Side-chain changes at the interface of a minibinder and an endonuclease

The target is an endonuclease, an enzyme that cuts within nucleic acid strands, and the sequence used here may represent just one of its domains.

Target sequence: MQISKISNRCGNYERIATLELGTGLRAIVADMKLREKERRTEVAPGLEVHTTSKRLRCFANHGTTCSSCGLEATHFAVERTATKKGSDGPFHMNMWGFRDGEEVIFTHDHTVSRANGGADAQHNMTTMCGPCNWEKGLRERV

The site spans strands, helices and loops, mixing basic side chains with hydrophobic patches. A 65-residue minibinder with two main helices lies across it.

Starting binder sequence: MKGKSIAEMTNEELEELIKEIKEKVEKLKEKLDGDDLSDDDYDYHEFEIEYYEYVIKHIERILAQ

All structures and effects on binding described here are predicted by computation, and none has been measured. Each mutant is made from the running best and compared with it.

The first mutant is E46Q/E50P, in the binder's second helix. Glu46 rests against target Arg80 and His92, while Glu50 contacts target Tyr13, Glu79 and Asn94. The predicted effect is strongly positive, and this becomes the running best. Gln46 keeps its predecessor's contacts and adds packing on target Thr81, and Pro50 sits against target Tyr13 and Ile105. Removing a negative charge beside target Glu79 may outweigh proline's usual cost in a helix, though neither change is tested alone.

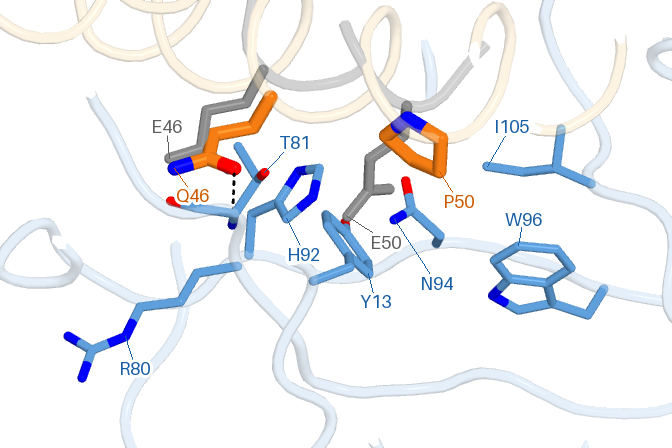
E46Q and E50P near target Tyr13, Arg80, His92 and Ile105, with old side chains gray, new ones orange and target residues blue. Only one of the repeated predictions is pictured each time, with dashes for its possible hydrogen bonds; the description keeps to bonds found in a majority of the models.

In E26I/E53L, the original glutamates only graze target Lys84 and Asn12, respectively. Computed binding goes down. Neither hydrophobic replacement finds a firm partner, and the loss of other contacts with target Thr83, Lys84 and Pro90 may contribute.

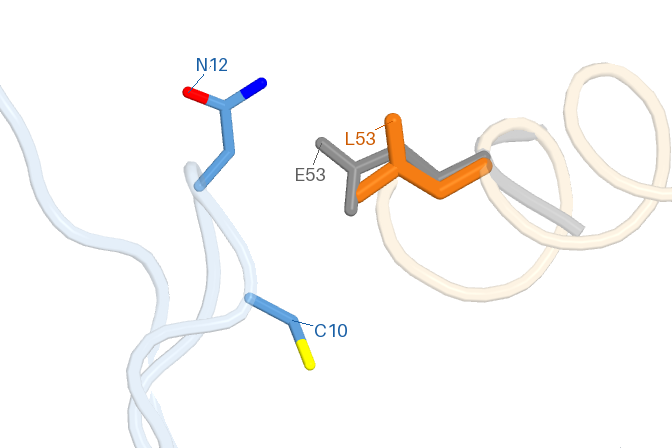
E53L beside target Cys10 and Asn12.

K2A/S5D alters the binder's N-terminal loop, where Lys2 leans on target Val142 and Ser5 brushes target Glu135 and Arg139. The pair is predicted to diminish binding. Ala2 has no stable contact, Asp5 hardly reaches the target, and the binder shifts. Packing lost at target Trp134 and Leu138 is a plausible cause.

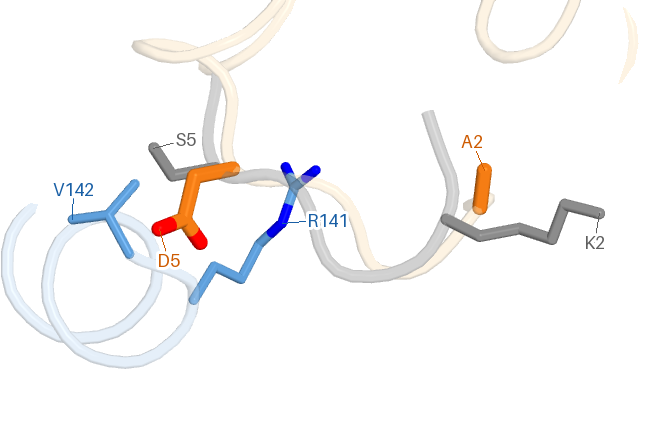
K2A and S5D near target Arg141 and Val142, with the old binder overlaid on the new pose.

E30D/D43T replaces Glu30, which touches target Lys84, and Asp43, which hydrogen-bonds to target Ser53 and His92 and forms a salt bridge with target Arg55. Computed binding falls sharply. Asp30 pairs with the lysine, but Thr43 makes only glancing contact, so the missing polar network is the likelier cause.

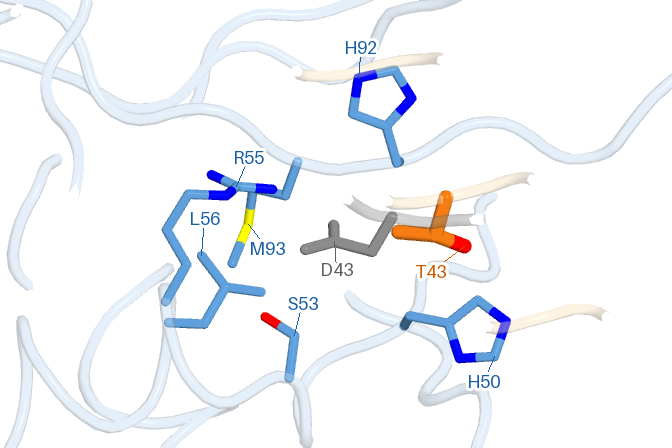
D43T among target Ser53, Arg55 and His92.

E30L/Y42M changes the same Glu30 together with Tyr42, which lies on target Pro90 and bonds to its backbone. The predicted effect is strongly negative. The binder cannot be placed reliably, leaving no contacts from which to explain the result.

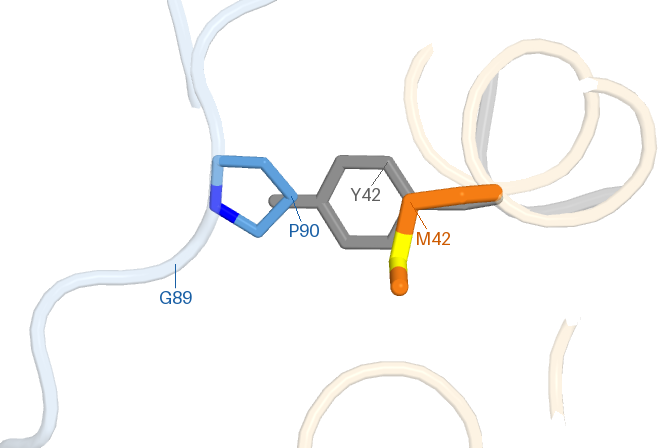
Y42M with target Gly89 and Pro90.

In I6L/Y54Q, Ile6 starts out touching target Trp134, Glu135 and Leu138, and Tyr54 rests on target Val104 and Pro131. Computed binding goes up, and both changes are carried forward. Leu6 preserves the earlier contacts, while Gln54 hydrogen-bonds to the backbone of target Glu103 and Ile105. An amide can both donate and accept hydrogen bonds, which probably suits this stretch of strand.

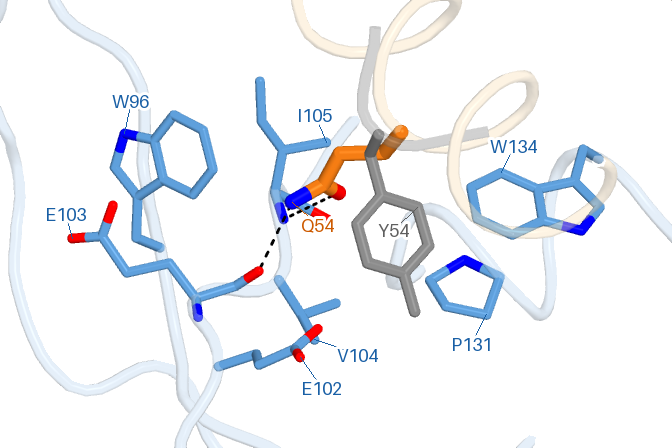
Y54Q alongside target Glu103, Val104, Ile105 and Pro131.

L6Y/Q46Y substitutes tyrosine for Leu6, on the target helix bearing Leu138, and for Gln46, which contacts target Arg80 and His92 and hydrogen-bonds to target Thr81. The predicted effect is negative. Both rings pack against the target, but Tyr46 lacks the bonds to Thr81, suggesting that bulk does not replace them.

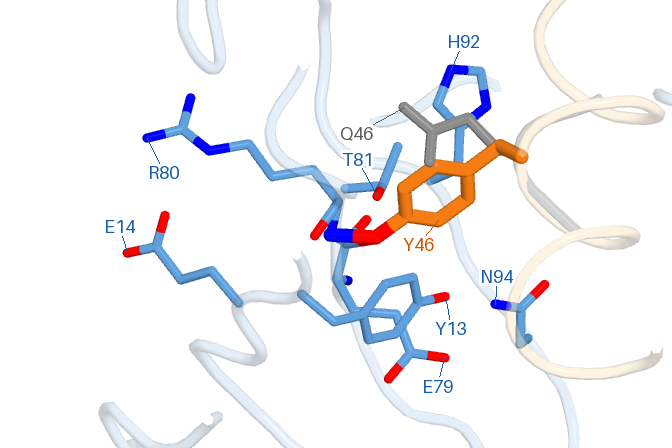
Q46Y near target Arg80, Thr81 and His92.

K29Q/Y42L exchanges Lys29, in faint contact with target Ala82 and Thr83, and Tyr42, the partner of target Pro90. Modelled binding declines. Gln29 gains a bond to the backbone of target Ala82, whereas Leu42 touches the proline without bonding to it. That loss may matter, as may the hydrogen bonds lost by binder Asp33.

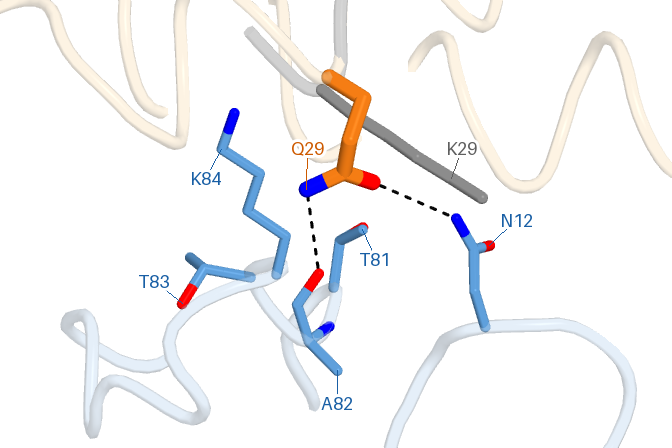
K29Q beside target Ala82 and Thr83.

D39N/R61K involves two salt bridges: Asp39 pairs with target Arg40, close to target Glu38 and His50, and Arg61 pairs with target Glu102. Computed binding is essentially unchanged, and the running best stands. Lys61 keeps its bridge, while Asn39 bonds to Glu38. Neutralizing position 39 removes both an attraction and a repulsion, which may cancel.

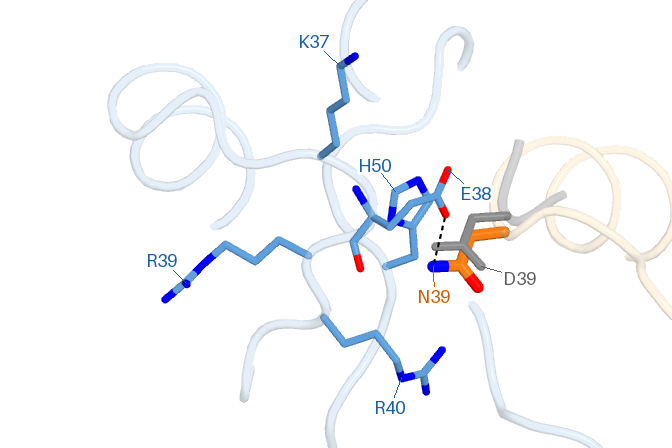
D39N among target Glu38, Arg40 and His50.

In M1E/L17F, Met1 lies against target Val142 and Leu17 scarcely reaches target Leu138. The predicted effect is neutral, and neither change is kept. Phe17 settles onto target Leu138 and Arg141 as Glu1 loses contact, possibly an even trade.

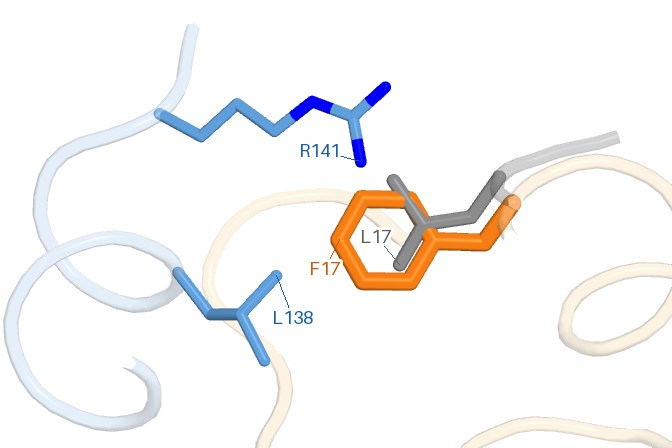
L17F next to target Leu138 and Arg141.

D33E/Q54Y lengthens Asp33, which hydrogen-bonds to target Thr83 and Lys85, and reverts Gln54, bonded to the target strand. Computed binding drops. Glu33 still holds the target loop but loses the Thr83 bond, and Tyr54 trades backbone bonds for packing on target Pro131. This agrees with a preference for glutamine at 54, without isolating it.

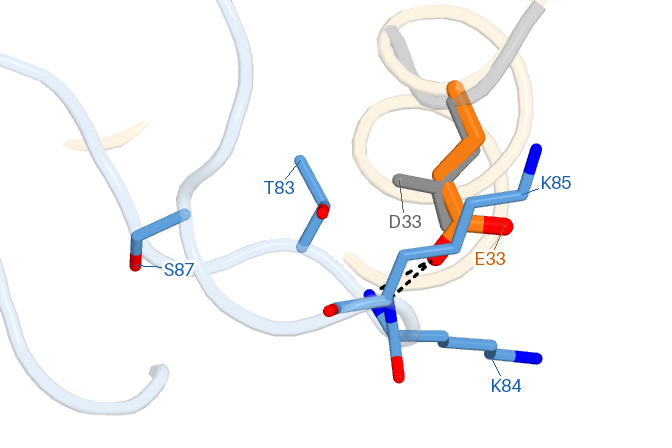
D33E beside target Thr83, Lys84 and Lys85.

M9L/Q46M replaces Met9, which rests on target Leu138, and Gln46, the hydrogen-bonding partner of target Thr81. This mutant is predicted to diminish binding. Leu9 makes only marginal contact, and Met46 reaches target Tyr13 but gives up the Thr81 bonds. Binder Asp43 also loses its bonds to target His92, so several losses may add up.

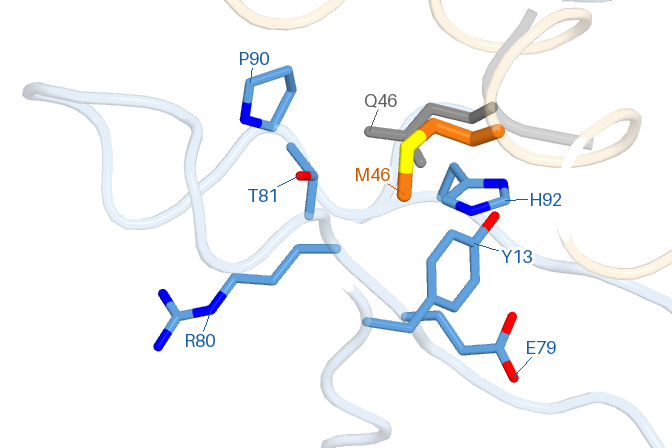
Q46M among target Tyr13, Arg80, Thr81 and His92.

In E20I/Y51D, Glu20 has no lasting target contact, whereas Tyr51 nestles among target Ile105, Gly130, Asn133 and Trp134, hydrogen-bonding to the latter two. Computed binding goes down steeply. Ile20 stays unengaged, and Asp51 retains only contact with Ile105 and a bond to Trp134. A short, charged side chain probably leaves the ring's space poorly filled.

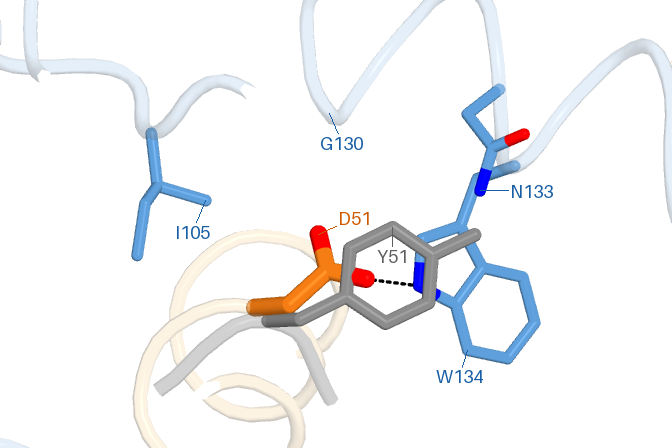
Y51D with target Ile105, Gly130, Asn133 and Trp134.

S5Q/D39A changes Ser5, at the fringe of target Glu135, and Asp39, near target Glu38, Arg40 and His50. Predicted binding holds level, so the running best is retained. Gln5 remains peripheral, and Ala39 contacts Glu38 and His50. The charge at binder position 39 again appears dispensable.

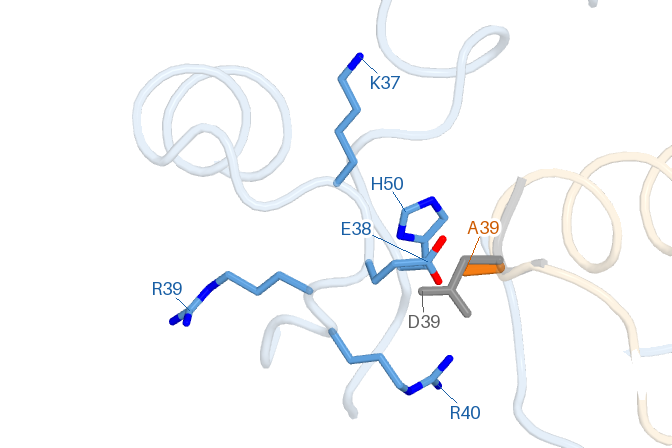
D39A near target Glu38, Arg40 and His50.

S5G/V55K alters that same lightly engaged serine and Val55, which touches target Trp134. The pair is predicted to boost binding and becomes the running best. Lys55 spans target Trp134 and Leu138, and binder Glu8 gains a salt bridge with target Arg139. Lysine's long hydrocarbon stem may cover the patch more fully, while Gly5, itself hardly in contact, may let the loop adjust.

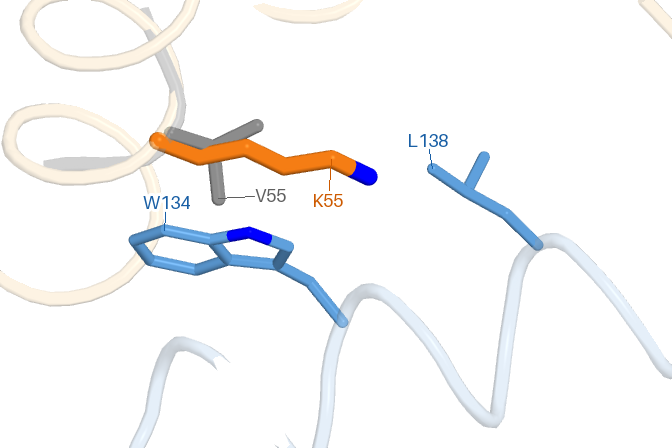
V55K against target Trp134 and Leu138.

E26W/D43L replaces Glu26, which skims target Lys84, and Asp43, the partner of target Ser53, Arg55 and His92. The predicted effect is large and negative. Trp26 finds no steady partner, and Leu43 lies against target His50 and His92 with no polar bonds. As with threonine, the absence of the carboxylate at 43 is the likely problem.

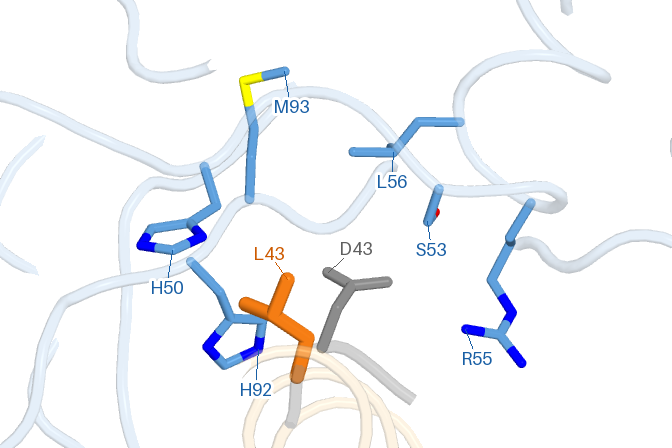
D43L among target His50, Ser53, Arg55 and His92.

F47Y/Y51V changes two aromatic residues: Phe47, set against target Arg55, Ile105 and Thr107, and Tyr51, which links target Ile105 to the helix carrying Asn133. Modelled binding falls substantially. Tyr47 keeps its packing and adds a bond to Thr107, but Val51 reaches only Ile105. This points to the loss of the ring at 51, although a cost from Tyr47 cannot be excluded.

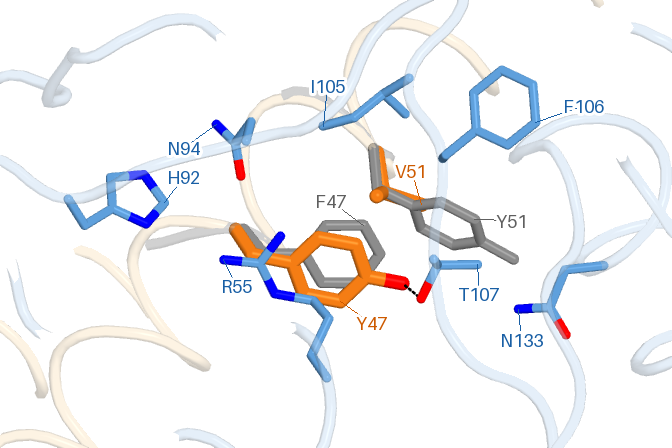
F47Y and Y51V near target Arg55, Ile105, Thr107 and Asn133.

In E8Q/Y42E, Glu8 begins paired with target Arg139 and Tyr42 bonded to target Pro90. Computed binding goes down. Gln8 disengages, and Glu42 touches the proline without the backbone bond. Either loss could be responsible.

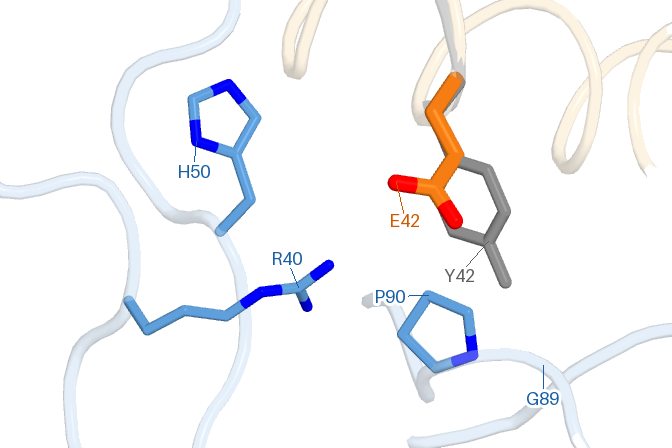
Y42E near target Arg40, His50 and Pro90.

L6E/F47N exchanges Leu6, resting on target Glu135 and Leu138, and Phe47, seated on target Arg55, Ile105 and Thr107. The changes are predicted to diminish binding greatly. Glu6 brings a negative charge close to Glu135, while Asn47 bonds to target Asn94, Phe106 and Thr107 but no longer covers Ile105. The new hydrogen bonds apparently cannot offset the repulsion and lost packing.

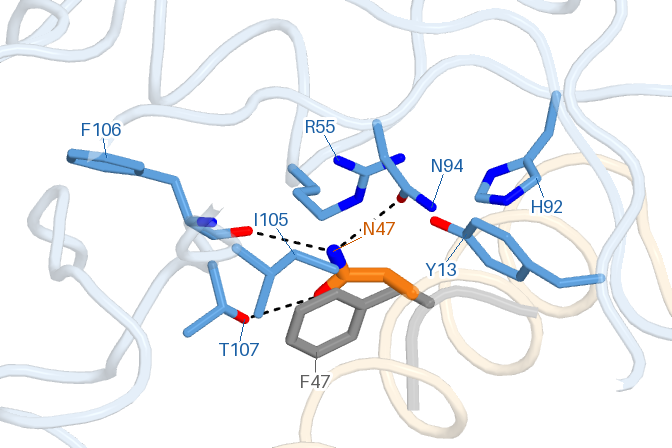
F47N among target Arg55, Asn94, Ile105, Phe106 and Thr107.

The best design overall carries S5G/I6L/E46Q/E50P/Y54Q/V55K. Its computed binding is far above that of the starting binder, and its interface is predicted with confidence.

Final binder sequence: MKGKGLAEMTNEELEELIKEIKEKVEKLKEKLDGDDLSDDDYDYHQFEIPYYEQKIKHIERILAQ

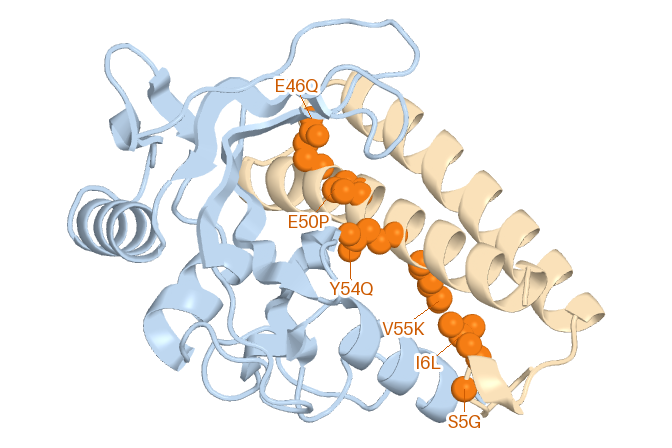
The final complex, with the target pale blue, the binder pale orange and side chains that differ from the start as orange spheres.

The predictions favor an interface carried by the binder's second helix, although paired changes make each residue's role an inference. The strongest indications are for aspartate at 43, facing target Ser53, Arg55 and His92, and tyrosine at 51, between target Ile105 and Trp134. Between them, the favored designs keep phenylalanine at 47 for hydrophobic cover and place a compact, uncharged proline at 50. Side chains that both pack and hydrogen-bond to the target backbone are preferred nearby: tyrosine at 42 and glutamine at 46 and 54. Binder Leu6, Met9 and Lys55 supply nonpolar contact around target Leu138, while binder position 39 tolerates neutral replacements.

The predictions argue against placing acidic side chains beside target Glu79 or Glu135, shrinking the binder's central aromatic residues, and trading well-placed hydrogen bonds for bulk. Hydrophobic groups at binder positions 20 and 26, where they find no partner, show no sign of a computed benefit.